Student: The target is a DUF1203 domain-containing protein from Gammaproteobacteria.

Target sequence: MNTDFIIKALDLELFIPLMSLDDRALAAAGAKWVCVDSKPGFPCRVSLVEAQVGERVMLVNFVHLDTSSPYRSSGPIFVREQATTINLSVNEIPEVLHSRLLSLRGYSSSHDMIEAVTAQGGQLKLAMHNMFANPDVGYVQIHNANPGCFSCAAYRA

Starting binder: MYEEVRRRFEELRARGLSPEEIAEALLARFGVDNASPEEIVERARQISRAVIVLVLVEGFGAEGLQAYQRVIRARRRR

This is the structural model for those sequences.
Amino acid sequence: MNTDFIIKALDLELFIPLMSLDDRALAAAGAKWVCVDSKPGFPCRVSLVEAQVGERVMLVNFVHLDTSSPYRSSGPIFVREQATTINLSVNEIPEVLHSRLLSLRGYSSSHDMIEAVTAQGGQLKLAMHNMFANPDVGYVQIHNANPGCFSCAAYRA
Amino acid sequence: MYEEVRRRFEELRARGLSPEEIAEALLARFGVDNASPEEIVERARQISRAVIVLVLVEGFGAEGLQAYQRVIRARRRR
């Protein structure tokens, strides 16, 4: 039974064209710049790190589960202006998740949610192995439990 | 793209740099005179995608951005 997983951040390629748009075009795209006024609170979904106070981040509506199933879903995410896509190793948990309460949503290959649990970030590695112990779970989407925002996805390694 | 250069220009002008200092900084940041071939190709790719996304957003709004993202995601799956 192999429960190895890899967490993937969102690719910078999805967002980099927005960085050069003016505010009118950004608004038309469903996006805007926001000034970071606290830490934590502005986690980047490309680099999977918290933005620094004083910088600006892109707030954009993103379809994180873009399928034909009824579970198709979108929501607001942050992307740092100067982000580099993080590459994580097998079973690696990004530090930004460690202190958070997380909602883990397990989806089948047909994109139906078949399992959902909450986990503290410090317990995330164990919780992920437990999720993938169910052979019907094809991938997991990780959300922040309290605000509900999408964070990142995990796939079988 | 014009907006990225404009934002940097305003930052530098707010700091009190001279026109010559601003020109030097902008050429260093956005110019390609000392860029490797790989950097030039990447810059060209990013510029073309910015123009494409702008046109898509002008035509379809948020759905234009979503369409771009859907195509990019599909291409990475091969």

Tutor: All the structures and outcomes here are computed predictions, and none is a laboratory measurement.

Student: What does the edit A62Q do to the binder?

Tutor: Computed binding stays about the same. Binder residue 62, in helix 4, keeps its backbone hydrogen bond to target A28, and glutamine also reaches target A29 and G30. Elsewhere, binder R7 loses a hydrogen bond to target M19. The starting binder remains the best design so far.

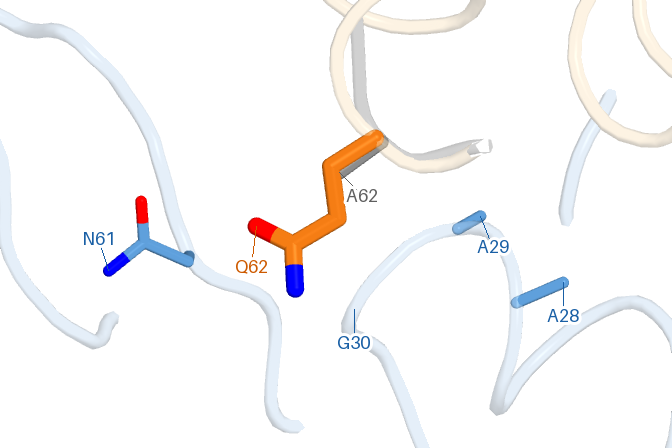
A62Q beside target A28, A29, G30 and N61, with the old side chain gray, the new one orange and target residues blue. The close-ups each come from a single predicted structure, whose polar contacts are dashed; the text follows the consensus of the predictions, so the two can differ.

Student: How about Q46R with R73L?

Tutor: The predicted effect is neutral, and neither edit is kept. In helix 3, binder residue 46 touches target I16 either way. In helix 4, leucine 73 still meets target L14 but gives up arginine's packing against target F62 and its hydrogen bond to the V63 backbone.

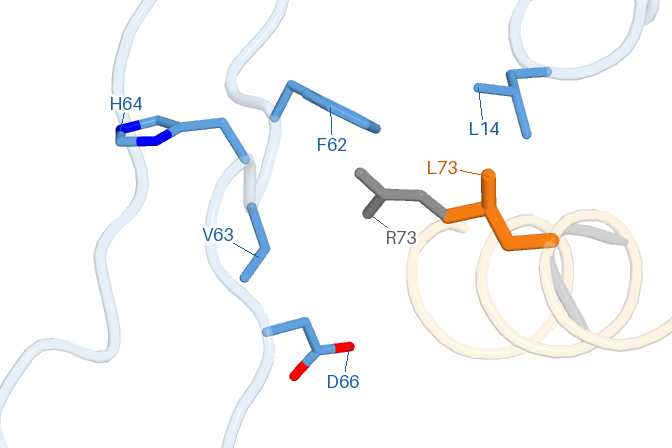
R73L with target L14, F62, V63, H64 and D66.

Student: And R49P?

Tutor: This design is predicted to bind far more tightly. Binder R49, in helix 3, forms a salt bridge with target E13, whereas proline rests against target P17, and binder I72 now touches E13. A compact nonpolar ring may suit this spot, or its rigid backbone may help position the helix. With P49, this becomes the best design so far.

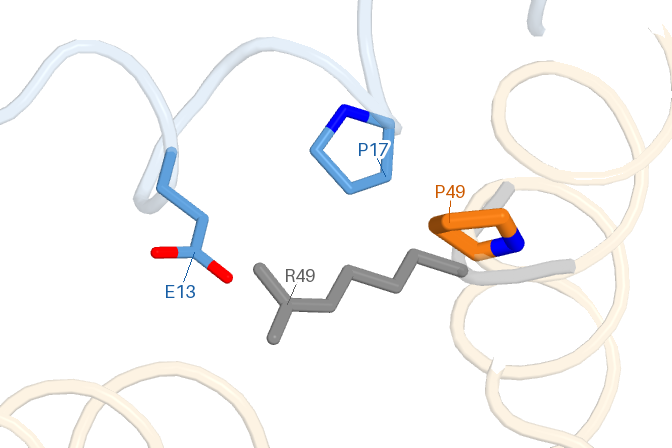
R49P with target E13 and P17.

Student: What happens when F9Y is added?

Tutor: Predicted binding is essentially unchanged, so F9 stays. Neither ring at this position in the binder's helix 1 makes lasting contact with the target.

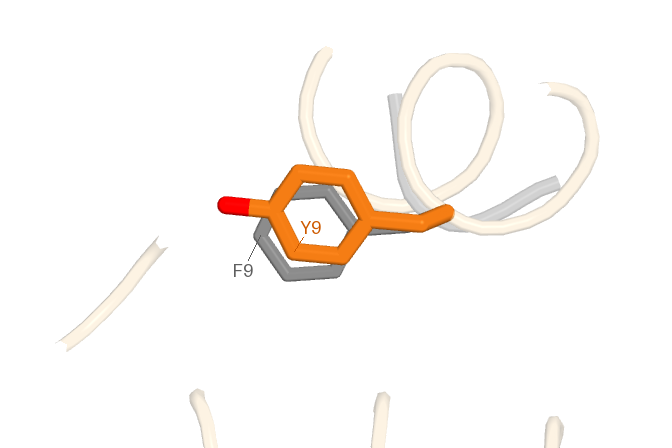
F9Y, with no target residue near enough to draw.

Student: What about combining A62Q and R73L?

Tutor: Computed binding holds level with the best design so far, and the pair is set aside. Glutamine again adds contact with target A29 and G30. Leucine retains target L14 but loses F62, V63 and the salt bridge to target D66 that arginine makes in the P49 design.

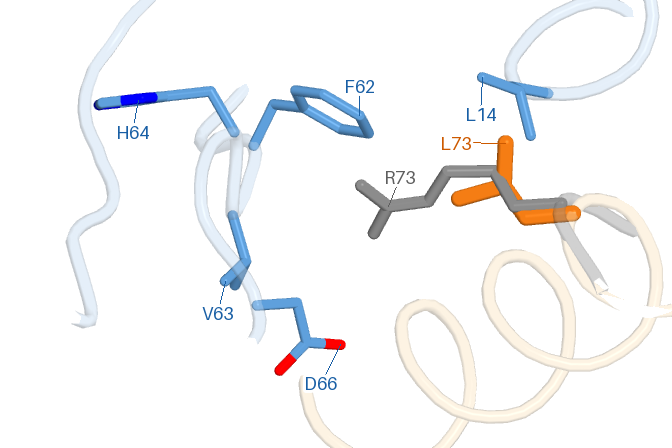
R73L near target L14, F62, V63, H64 and D66.

Student: And V32L with P49L?

Tutor: Together they are predicted to weaken binding, so both are dropped. Binder residue 32 lies in a loop without steady target contact, and leucine 49 touches target P17 just as proline does. The contacts don't explain the decline. Proline's shape may matter, but the loop edit could also be responsible.

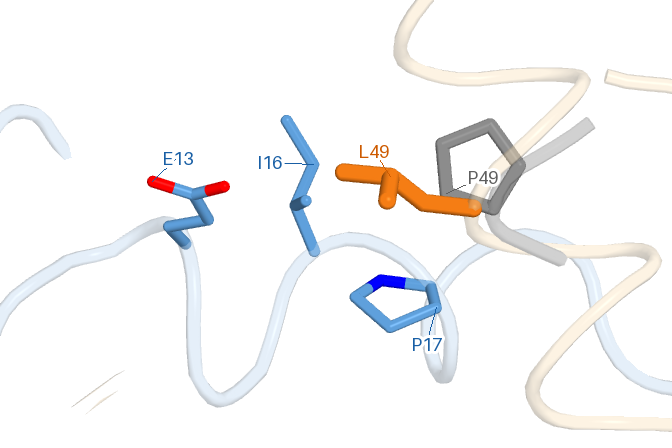
P49L with target E13, I16 and P17.

Student: How do G61Y and R76K fare?

Tutor: Computed binding goes down sharply, and the binder cannot be placed reliably on the target. In the best design so far, the binder's loop residue G61 only grazes target A28, while R76 in helix 4 forms salt bridges with target D11 and E13. Tyrosine might crowd or strain the loop, and the shorter lysine might bridge those acids less well. Neither is kept.

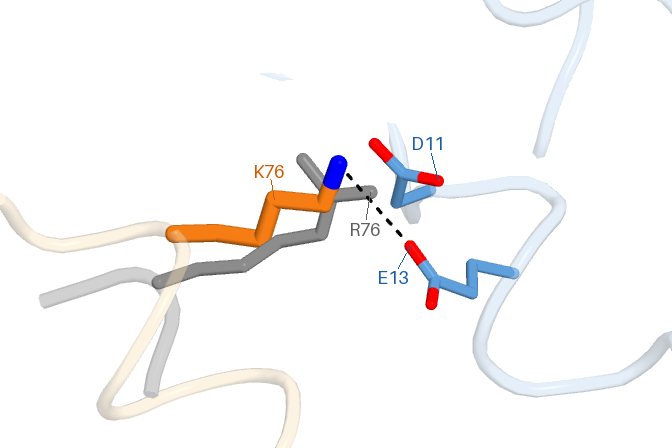
R76K with target D11 and E13.

Student: What do A50L and R70Q do?

Tutor: The predicted effect is strongly negative, and the design is discarded. Beforehand, binder A50 sits against target P17, and binder R70 pairs with target D66 while lying near the like charge of target R72. Leucine may be too bulky, and glutamine cannot form a salt bridge, but with no dependable pose for this design, both explanations are guesses.

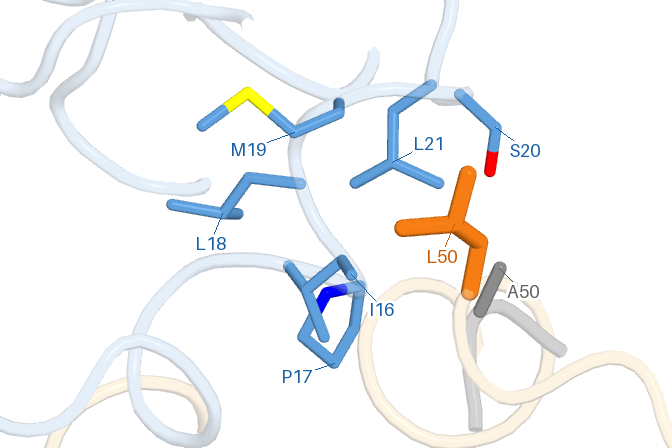
A50L laid onto the earlier design's pose, with target I16 through L21.

Student: What about Y68M alone?

Tutor: It is predicted to diminish binding greatly. Binder Y68, in helix 4, lies against target L14 and P17 and hydrogen-bonds to the backbone of target E13. Methionine keeps only P17, and a new contact between binder V53 and target L21 does not compensate. Tyrosine stays, and its value probably comes from combining a broad ring with a hydroxyl.

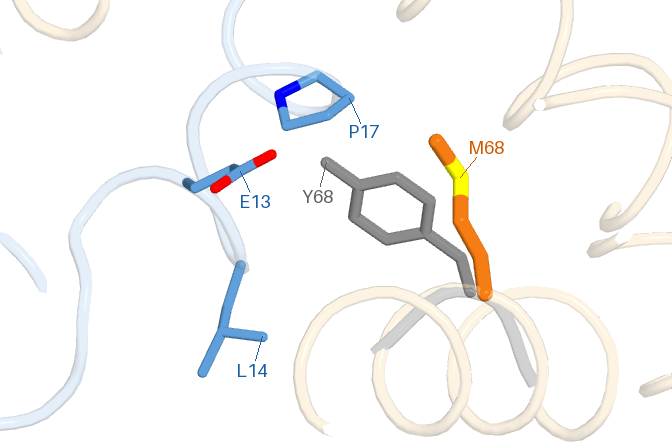
Y68M with target E13, L14 and P17.

Student: And I72H together with R73Y?

Tutor: That design is predicted to bind much more weakly and is not kept. Histidine 72 hydrogen-bonds to target E13 but loses isoleucine's contact with target L14. Tyrosine 73 holds none of arginine's contacts, and binder Y68 also loses L14 and its bond to E13. The common thread suggests that packing around target L14 comes apart, though neither edit can be blamed alone.

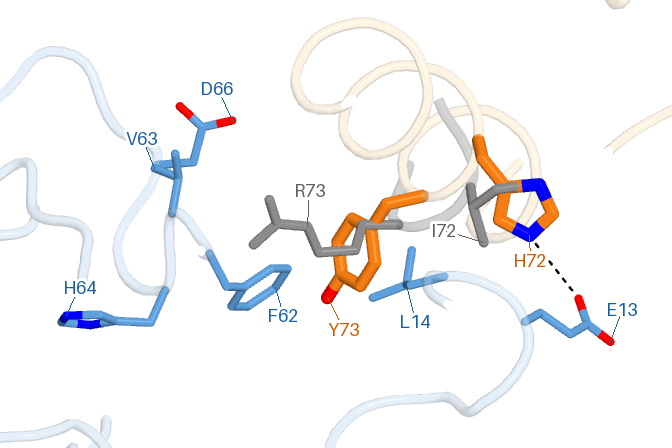
I72H and R73Y with target E13, L14, F62, V63, H64 and D66.

Student: What does R73M do?

Tutor: Computed binding hardly moves, so R73 remains. Like leucine, methionine at this binder position touches only target L14. That suggests arginine's links to target F62, V63 and D66 are dispensable here.

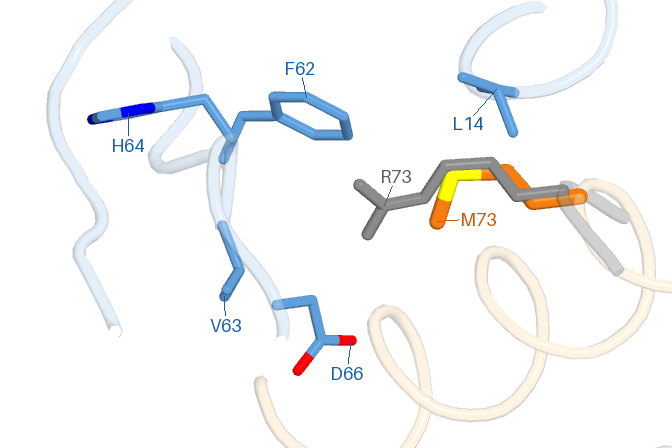
R73M with target L14, F62, V63, H64 and D66.

Student: How about L65E with I72S?

Tutor: These edits are predicted to weaken binding severely, leaving no trustworthy pose, and both are dropped. In the best design so far, binder L65 in helix 4 nestles against target L18 and A29, and binder I72 against target E13 and L14. Glutamate would put a charge on a nonpolar patch, and serine would remove hydrophobic bulk. Either could be costly.

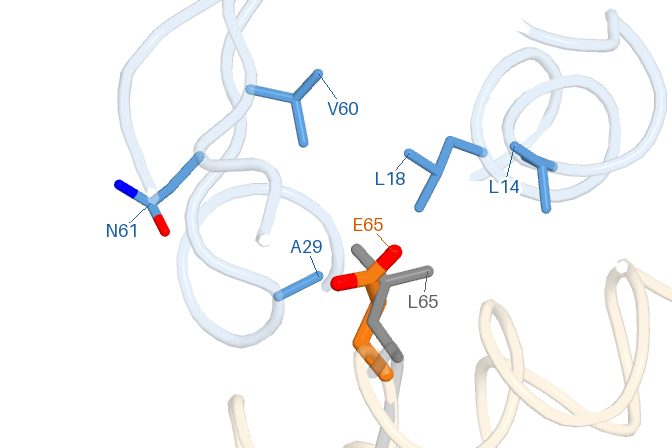
L65E laid onto the earlier design's pose, with target L14, L18, A29, V60 and N61.

Student: And A62P?

Tutor: No real change in binding is predicted, and the edit is not kept. Proline has no backbone NH, and the hydrogen bond to target A28 disappears. It touches target A29 instead, while binder L65 loses that contact. The bond therefore seems replaceable.

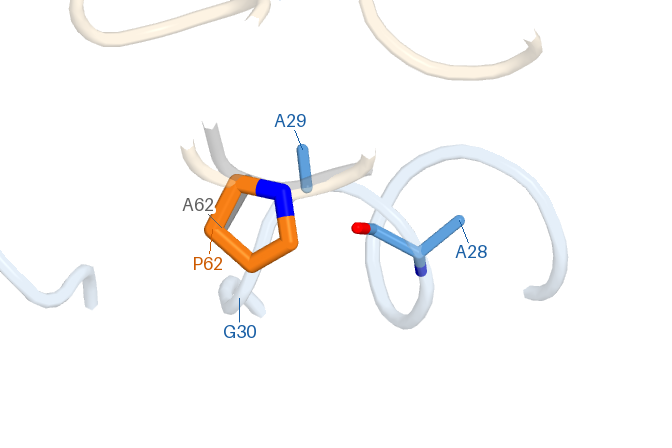
A62P with target A28, A29 and G30.

Student: What comes of V53A with I72V?

Tutor: Computed binding goes down a long way, so the larger residues stay. Binder residue 53, in helix 3, still touches target P17, residue 72 still touches target E13 and L14, and binder A62 even gains target A29. The contacts alone don't account for the loss. Both edits trim nonpolar side chains, so looser packing is plausible.

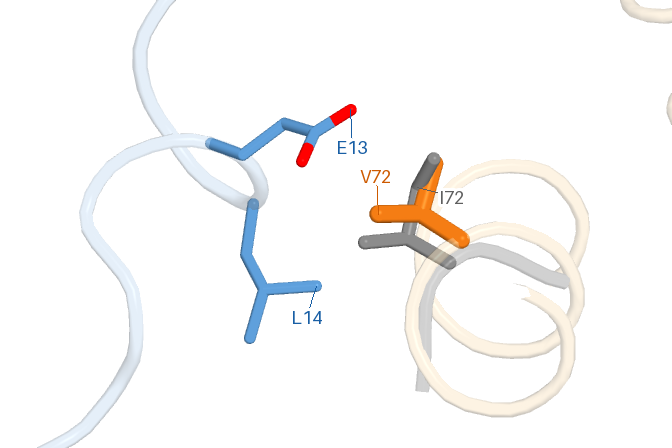
I72V with target E13 and L14.

Student: What about S36P with A62Q?

Tutor: The predicted effect is positive, and both edits join P49 in the best design so far. Glutamine 62 keeps the backbone bond to target A28 and adds A29 and G30, while binder residue 36 has no steady target contact before or after. Proline may stiffen the loop it sits in. A62Q alone is neutral in the starting binder, but S36P never appears alone, so the gain belongs to the pair.

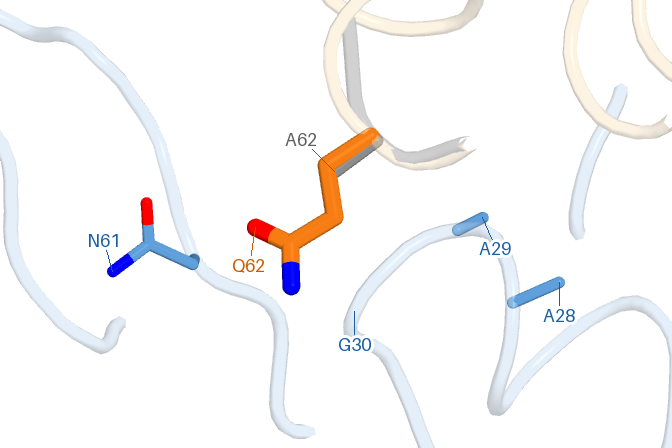
A62Q with target A28, A29, G30 and N61.

Student: And V53I with Q62Y?

Tutor: This pair is predicted to diminish binding substantially and is dropped. Isoleucine 53 reaches target L18 as well as P17. Tyrosine 62 keeps the bond to target A28 but trades A29 and G30 for packing and hydrogen bonds with target N61, and binder R70 gains packing against target D66. The new contacts don't explain the decline, though either larger side chain might fit awkwardly.

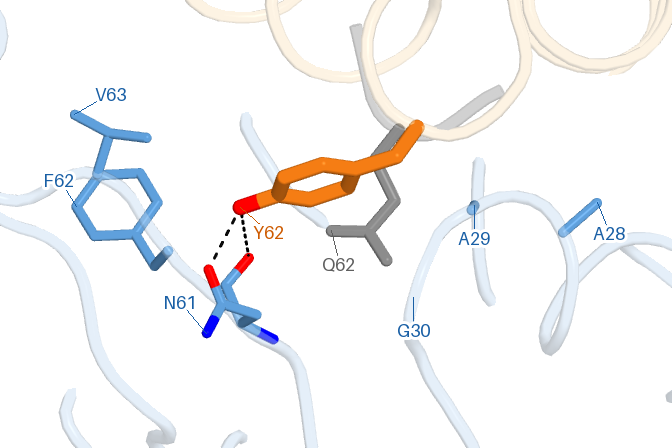
Q62Y with target A28, A29, G30, N61, F62 and V63.

Student: What does R73L do by itself?

Tutor: Predicted binding is about equal to that of the best design so far, which keeps R73. Leucine holds on to target L14 while losing target F62 and the hydrogen bonds to the V63 and H64 backbones. Binder R70 adds packing against target D66. Once more, arginine's extra contacts appear optional.

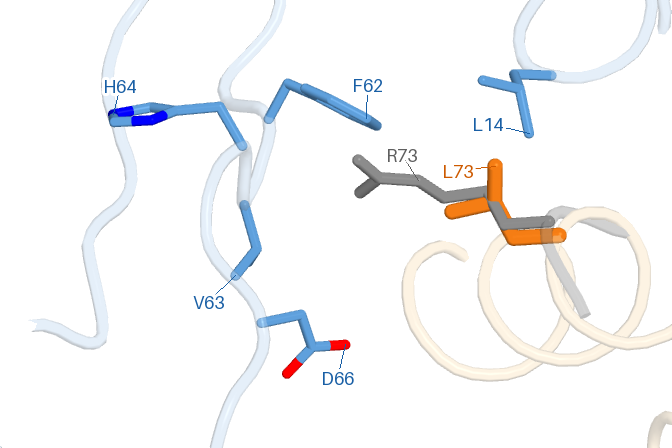
R73L beside target L14, F62, V63, H64 and D66.

Student: How about V41S with Q46R?

Tutor: They are predicted to strengthen binding, and both are kept. Binder Q46 has no steady target contact at this stage, whereas arginine lies against target I16, presumably through the nonpolar part of its long side chain. Binder residue 41, in a loop, makes no lasting target contact either way, and serine may suit the solvent better. Neither edit is tried alone, so their shares are unknown.

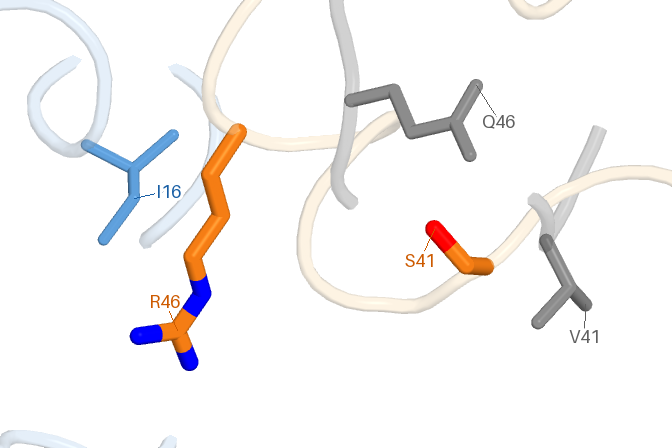
Q46R and V41S with target I16, the old binder laid onto the new pose.

Student: Which design is best overall?

Tutor: The one carrying S36P, V41S, Q46R, R49P and A62Q. It is predicted to bind far more tightly than the starting binder, with a confidently modelled interface.

Its sequence: MYEEVRRRFEELRARGLSPEEIAEALLARFGVDNAPPEEISERARRISPAVIVLVLVEGFGQEGLQAYQRVIRARRRR

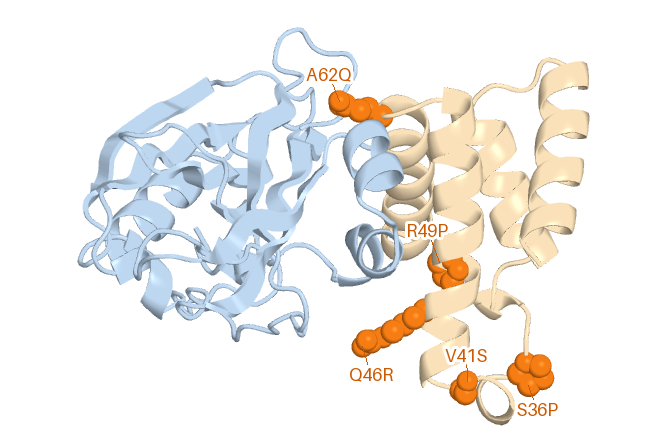
The whole final complex, with the target pale blue, the binder pale orange and the side chains that differ from the start as orange spheres.

Student: So what does this target want from a binder?

Tutor: The predictions favor closely fitted nonpolar side chains on binder helices 3 and 4, covering target L14, P17 and their neighbors. In helix 3, binder P49, A50 and V53 gather around target P17, L54 meets target L21, and V57 meets target A28 and A29. In helix 4, binder L65 covers target L18 and A29, while Y68 and I72 cover target L14. Proline at 49 and tyrosine at 68 have the clearest support, because single edits isolate them.

Polar contacts surround that core. Binder Y68 and Q69 hydrogen-bond to the target backbone at E13 and L14, binder R76 pairs with target D11 and E13, and binder R70 with target D66. Binder position 73 accepts arginine, leucine or methionine, all of which reach target L14, and position 62 accepts alanine, glutamine or proline. The predictions also favor the binder pairs P36 with Q62 and S41 with R46.

They disfavor methionine at binder position 68. With less certainty, since these edits come in pairs, they also argue against charged or polar residues at 65 and 72, trimming 53 and 72 together, extra bulk at 50, 53 or 61, leucine at 49, tyrosine at 62 or 73, and replacing the arginines at 70 and 76. A snug fit around target L14 and P17 appears to matter more to predicted binding than simply adding contacts.